User: The target is a bacterial anti-sigma factor antagonist: MFTKEMKDDVTIIKINQDRLDAVVAPDLKTELLLSVDNGVTNVLIDLSAVNYADSSGLGALLFGLRQLKNLGGQLKLLGANNRVMSLIKIARLEKHLPNFEEKETALKSFHADV

The starting nanobody, numbered sequentially, is: QVQLVESGGGLVQAGGSLRLSCAASGSTFGIVKMGWYRQAPGKERELVAAINLIVGTTYYADSVKGRFTISRDNAKNTVYLQMNSLKPEDTAVYYCAARLKDEDAWYWGQGTQVTVSS

Structure prediction before any mutation:
């Protein structure tokens, strides 16, 4: 369901499901809680395999965002398509859930720029 | 507004040690992460070490692991970088940076020069 890796103090969680919905959302929340319990504070959610998300999926992303912000961390998105981004925009959350097209650019964003 | 002031830089022989300090002042409420960056002439600025001030976790670049230690005082507004076993390639301007909880923006210090002679 998920693939995890760590690079440069960022944990990358790839969602290997076509849909980020009520079936996947509870498992994503659990994965984020386990990561936080292990000291993770910076998370990049790779949505490049996800073609559709609903309000349950968005709720899981916001749950993760809130948990990480409370710990001084950040949550960001990689490869969200137009349908997923439309959901985020309708909810007026695009500046709270920044989406990146390139993995290296996303990873750099967690650290201060020169 | 947050102001960061670095100190403790200087000239040191290879194998020596230095301790850098970064004092934050101004509107420091909400600082959640602080870090040290360095920039050598002709190179990009790179992250050296960082500390999350909420949970206390630390991060180190591979090039400094085991030699550098980032720490904080109990007041949460000052962080330190203890630099041991210094090498000529550690020569750079060292910058302190801080991030506030709900901002993507970082605040930067003016930098302090560290020069390691062989």
């Amino acid at each position: 369901m998920f693939t995890k890796e760590m690079k440069d103090d960022v944990t990358i969680i790839k969602i290997n499901q076509d849909r980020l919905d009520a079936v996947v959302a509870p498992d994503l929340k659990t994965e984020l809680l386990l990561s936080v319990d292990n000291g993770v504070t910076n998370v990049l959610i790779d949505l490049s395999a996800v073609n559709y998300a609903d309000s349950s999926g968005l709720g899981a992303l916001l749950f993760g965002l809130r948990q990480l912000k409370n710990l001084g961390g950040q949550l960001k998105l990689l490869g969200a398509n137009n349908r997923v981004m439309s959901l985020i925009k309708i909810a007026r959350l695009e500046k709270h859930l920044p989406n990146f097209e390139e993995k290296e650019t996303a990873l750099k964003s967690f650290h201060a720029d020169v | 507004q947050v102001q960061l002031v670095e100190s403790g830089g200087g000239l040191v022989q290879a194998g020596g040690s230095l301790r850098l300090s970064c004092a934050a002042s101004g509107s420091t409420f909400g600082i959640v992460k602080m870090g040290w960056y360095r920039q050598a002439p002709g190179k990009e600025r790179e992250l050296v070490a960082a500390i999350n001030l909420i949970v206390g976790t630390t991060y180190y670049a591979d090039s400094v692991k085991g030699r550098f230690t980032i720490s904080r005082d109990n007041a949460k507004n000052t962080v330190y970088l203890q630099m041991n076993s210094l090498k000529p390639e550690d020569t750079a301007v060292y910058y302190c940076a801080a991030r506030l909880k709900d901002e993507d923006a970082w605040y930067w210090g003016q930098g302090t020069q560290v020069t390691v002679s062989s």

Reply: All structures and binding effects here come from computation rather than measurement.

User: What happens with N52T in the binder's CDR2 and K101L in its CDR3?

Reply: The pair is predicted to impair binding severely. N52 donates or accepts a hydrogen bond at the backbone of target L71, while K101 only grazes target K69 and N70. With both replaced, no reliable pose emerges, and this round cannot apportion the blame.

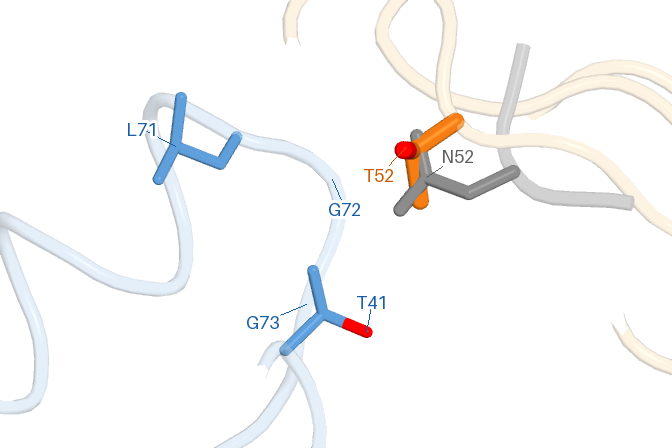
N52T near target T41, L71, G72 and G73, with the old side chain gray, the new one orange and target residues blue. Dashes in these pictures mark polar contacts in a single prediction; some don't hold up in repeat predictions, and the text doesn't count them.

User: And K101L alone?

Reply: It is expected to hurt. Leucine removes a positive charge and leaves the placement uncertain, which lysine's faint contact with target K69 and N70 does little to explain.

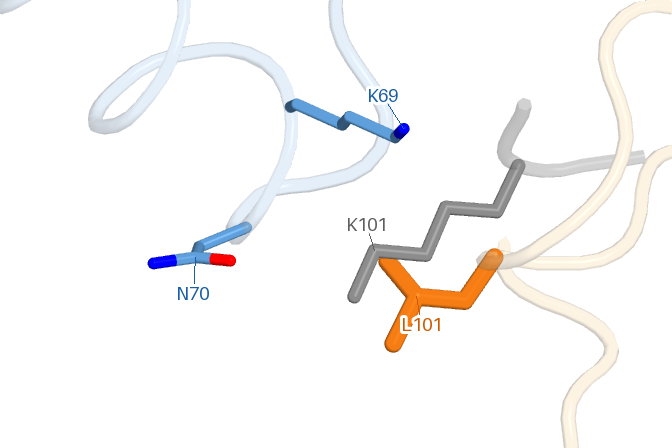
K101L beside target K69 and N70.

User: What about T28V in CDR1?

Reply: Predicted binding is essentially unchanged. The edit trades a hydroxyl for a methyl, but neither residue touches the target consistently. The starting design remains the incumbent.

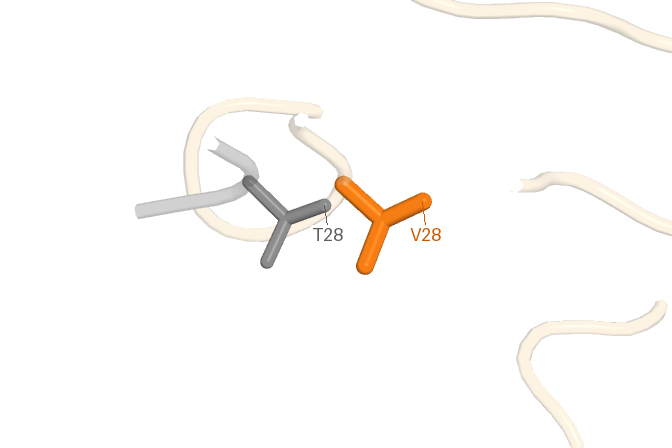
T28V, with no target residue close enough to draw.

User: How does N52T do by itself?

Reply: This is expected to be a much weaker binder, with no dependable pose. Threonine is branched and has less reach than asparagine, so it may miss the backbone hydrogen bond to target L71 that seems to steady the starting arrangement.

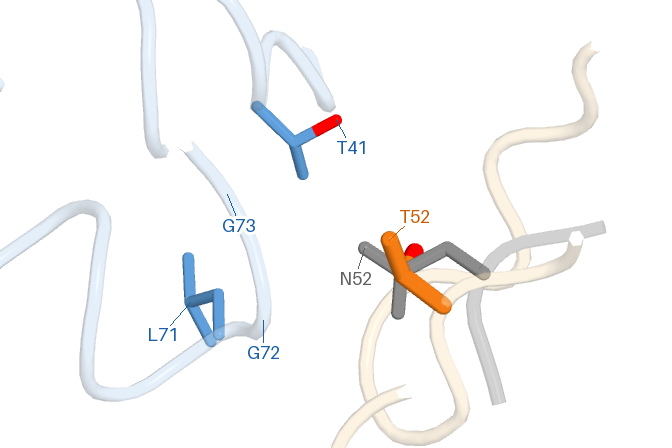
N52T near target T41, L71, G72 and G73.

User: What does R99E do in CDR3?

Reply: The design is predicted to bind far worse. R99 hydrogen-bonds to the backbone of target G72 and rests against Q74, whereas glutamate yields no settled pose. Shorter and negatively charged, it cannot donate that kind of bond and may be repelled by nearby target D113.

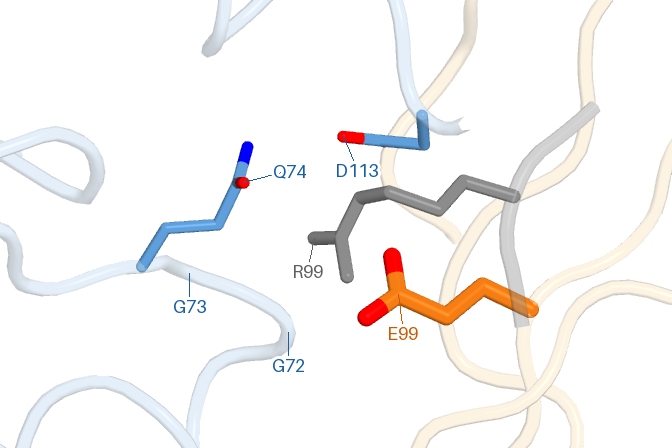
R99E near target G72, G73, Q74 and D113.

User: And W106P, also in CDR3?

Reply: It is predicted to improve binding, and it becomes the incumbent. Tryptophan lies against target H111 and A112, while proline makes no lasting contact and the pose shifts. Binder K33 gives up its salt bridge with target D9 and packs against V114, the target's last residue. Framework Y37 moves its backbone hydrogen bond from target A112 to V114 and packs there too, while binder R45 loses touch with V114. Removing the bulky ring plausibly lets the target's tail settle differently, though proline may also reshape the loop.

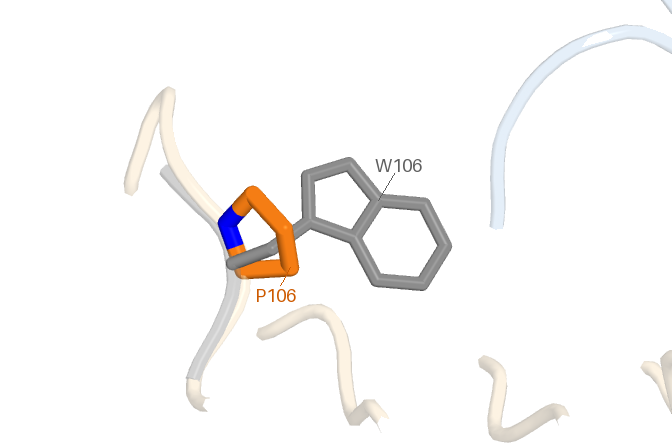
W106P, with the old binder laid onto the new pose and no target residue close enough to draw.

User: What do N52T and K101L do together on this incumbent?

Reply: Here they are expected to help, and both are carried forward. T52 packs against target G72, replacing asparagine's hydrogen bonds to the L71 and G72 backbone. L101 lies against target K69, probably along its hydrocarbon stem, where lysine made only glancing contact. Binder V55 also gains contact with target G39. Neither edit can be credited alone, but the reversal suggests that their value depends on the pose that comes with P106.

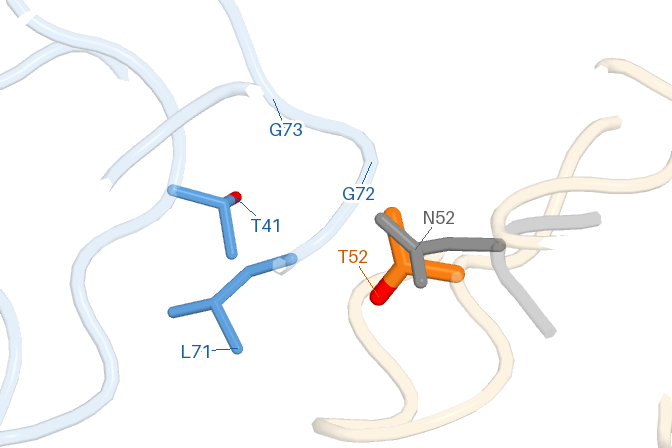
N52T near target T41, L71, G72 and G73.

User: What about T52R?

Reply: Arginine is predicted to impair binding greatly, leaving no credible pose. T52 sits against target G72, which has no side chain, so the binder comes close to the backbone there. A long, charged residue probably lacks room.

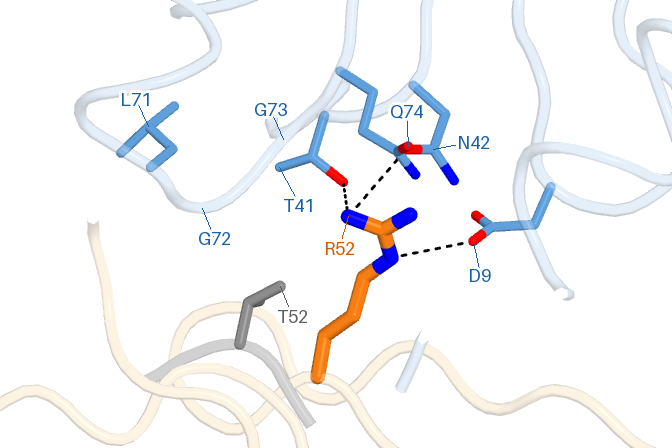
T52R near target D9, T41, N42, L71, G72, G73 and Q74.

User: And I54T in CDR2?

Reply: The result is expected to be a weaker binder. Threonine keeps isoleucine's contact with target L71 and adds a hydrogen bond to its backbone, but neighboring binder V55 loses its packing against target G39, T41 and L71. The new bond apparently fails to repay that lost packing.

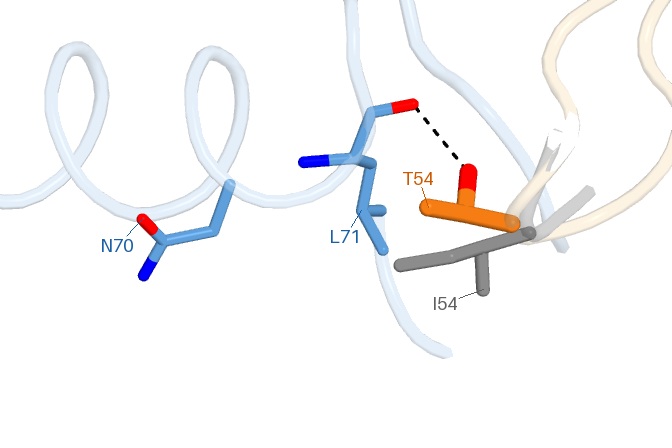
I54T beside target N70 and L71.

User: How does V32A fare in CDR1?

Reply: It is expected to hurt badly. Valine packs against target G72, and with alanine the complex has no well-defined arrangement. Valine's two methyl groups likely fill space beside the glycine that alanine leaves empty.

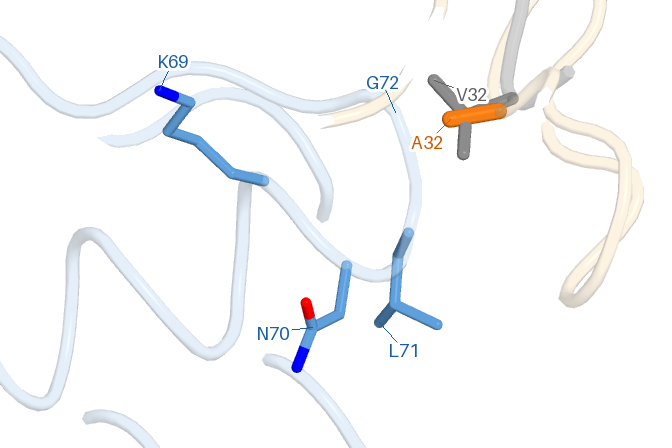
V32A near target K69, N70, L71 and G72.

User: What about L101I?

Reply: Predicted binding stays about level, so the incumbent keeps leucine. Isoleucine preserves the contact with target K69 and also reaches N70. This helix surface seems to accept either hydrophobic shape.

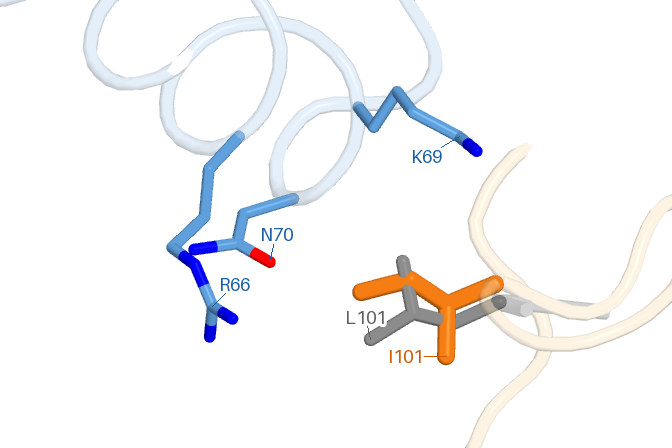
L101I near target R66, K69 and N70.

User: And R99K?

Reply: Lysine is predicted to make the design bind much worse. In the incumbent, R99 both packs against target V114 and hydrogen-bonds to its backbone. Lysine retains the packing and the charge but loses the bond, suggesting that arginine's reach and broad hydrogen-bonding tip matter.

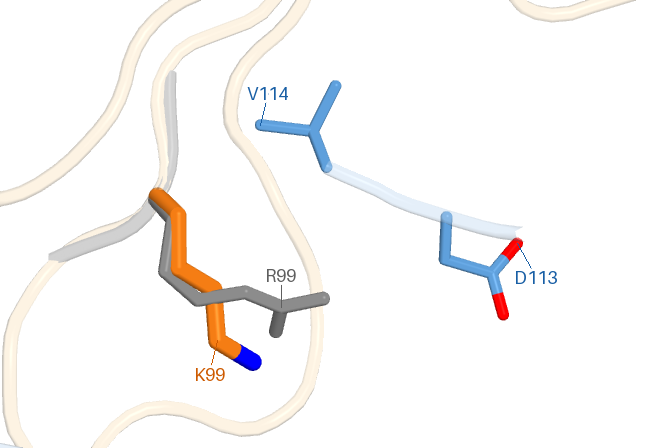
R99K beside target D113 and V114.

User: What happens with V55A in CDR2 plus D102Y in CDR3?

Reply: Together they are expected to give a far weaker binder, without a trustworthy pose. V55 packs against target G39, T41 and L71, and D102 forms a salt bridge with target R66. Alanine shrinks the first side chain and tyrosine removes the second's charge, so either could be responsible.

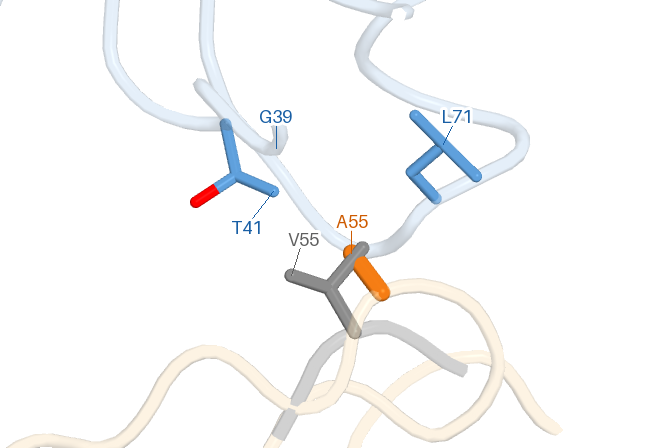
V55A near target G39, T41 and L71.

User: What does T57N do in CDR2?

Reply: This design is predicted to bind better and takes over as the incumbent. Threonine merely brushes target G39 and T41, whereas asparagine hydrogen-bonds to the G39 backbone and to T41. Its amide extends farther and can both donate and accept, which appears to suit this polar loop.

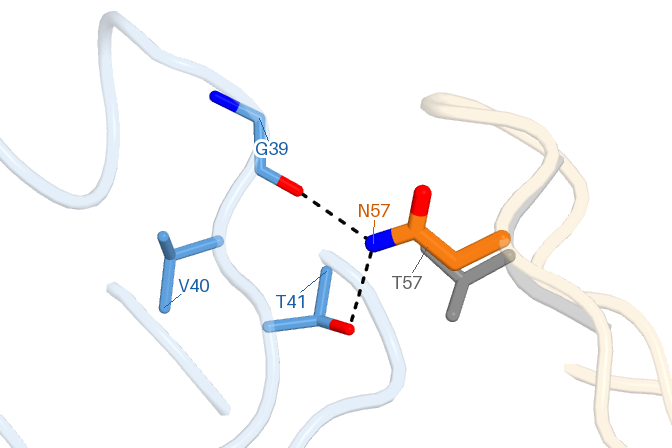
T57N beside target G39, V40 and T41.

User: How about F29P in CDR1 with L100Q in CDR3?

Reply: No real change in binding is predicted, and neither edit is kept. Neither position has a persistent contact with the target, before or after.

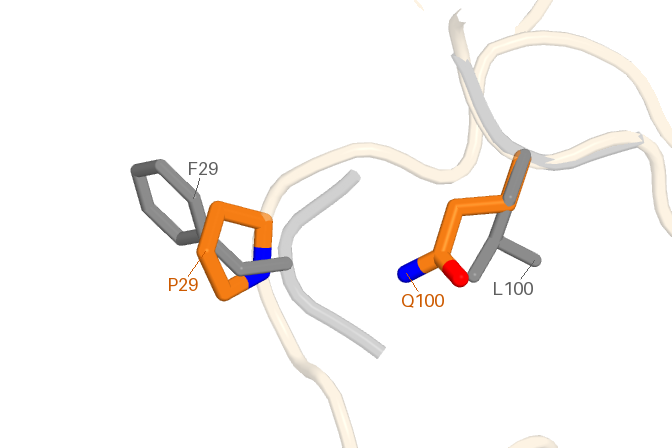
F29P and L100Q, with no target residue close enough to draw.

User: And L100Q alone?

Reply: Its predicted effect is neutral, and the incumbent stands. Neither the hydrophobic leucine nor the polar glutamine steadily engages the target, unlike their binder neighbors R99 and L101.

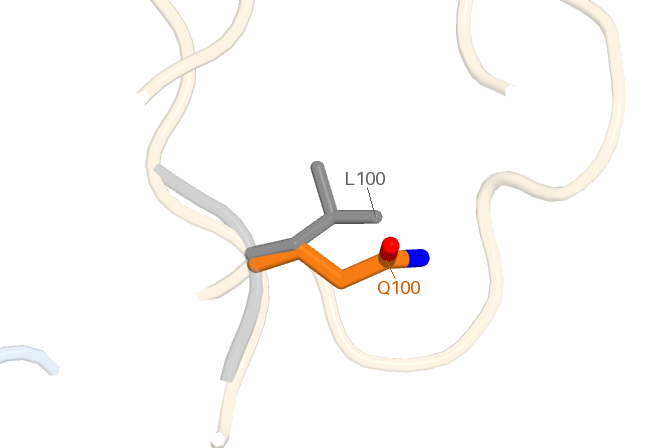
L100Q, with no target residue close enough to draw.

User: What about V55H with N57L?

Reply: The combination is predicted to impair binding sharply, and no convincing pose remains. Histidine puts a larger, polar ring where valine fits against target G39, T41 and L71. Leucine's side chain cannot make asparagine's hydrogen bonds to G39 and T41. Both are plausible causes, and their effects are not separated.

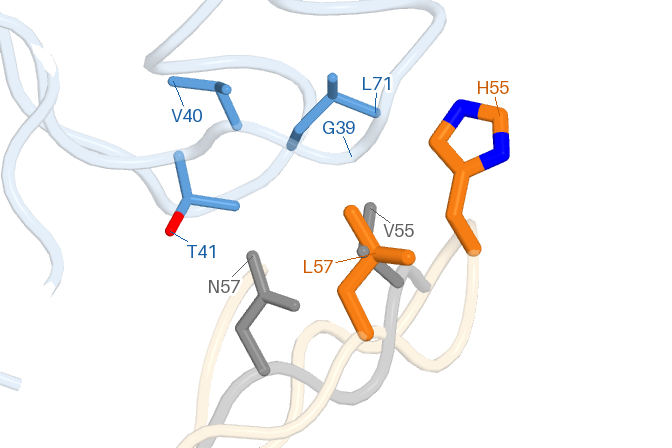
V55H and N57L near target G39, V40, T41 and L71.

User: And V32T with R99K?

Reply: They are expected to hurt. Threonine resembles valine in shape but is more polar, and it only skims target K69 through G72 instead of packing against G72. K99 again touches target V114 without arginine's hydrogen bond. The predicted loss is milder than for R99K alone, but the incumbent has since gained N57, so this does not show that threonine compensates.

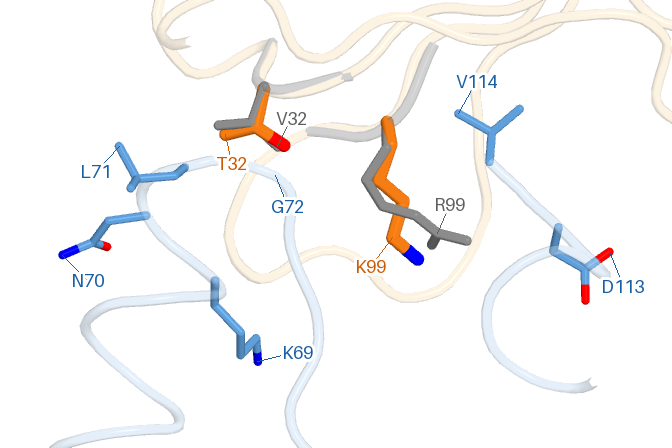
V32T and R99K near target K69, N70, L71, G72, D113 and V114.

User: Which design comes out best overall?

Reply: The incumbent carrying N52T, T57N, K101L and W106P is expected to be a much stronger binder than the start, and its interface is predicted with confidence.

Its sequence is: QVQLVESGGGLVQAGGSLRLSCAASGSTFGIVKMGWYRQAPGKERELVAAITLIVGNTYYADSVKGRFTISRDNAKNTVYLQMNSLKPEDTAVYYCAARLLDEDAPYWGQGTQVTVSS

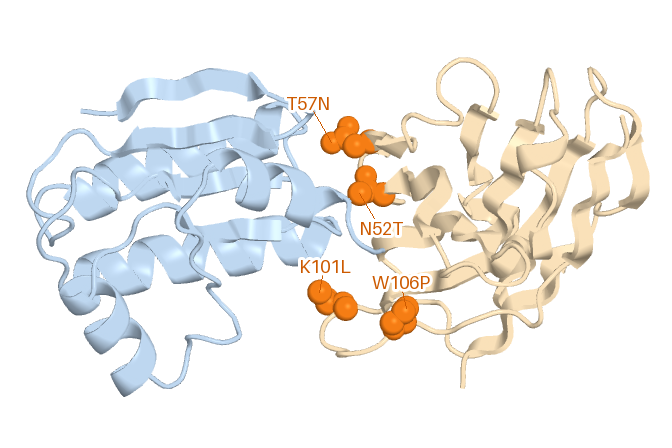
The whole final complex, with the target pale blue, the binder pale orange and the side chains that differ from the start as orange spheres.

User: What does this target want from a binder?

Reply: The predictions favor compact packing around target L71 and G72, supplied by binder V32, T52, I54 and V55, with hydrophobic side chains at 32, 54 and 55. The evidence for V55 comes from its contacts and from paired edits only. Beside that patch, asparagine at binder 57 suits target G39 and T41, and leucine or isoleucine at 101 suits target K69.

At the target's tail, they favor arginine at binder 99 to hydrogen-bond with V114, which binder K33 and Y37 also contact. Binder L47 and Y59 pack against target D113 and H111. Proline is preferred over tryptophan at 106, and T52 and L101 are favored only as a pair in the pose that accompanies it.

The predictions argue against arginine at binder 52, alanine at 32, lysine or glutamate at 99, and gaining a hydrogen bond at 54 at the cost of neighboring packing. The edits tried at 28, 29 and 100, which lack steady target contact, make little predicted difference.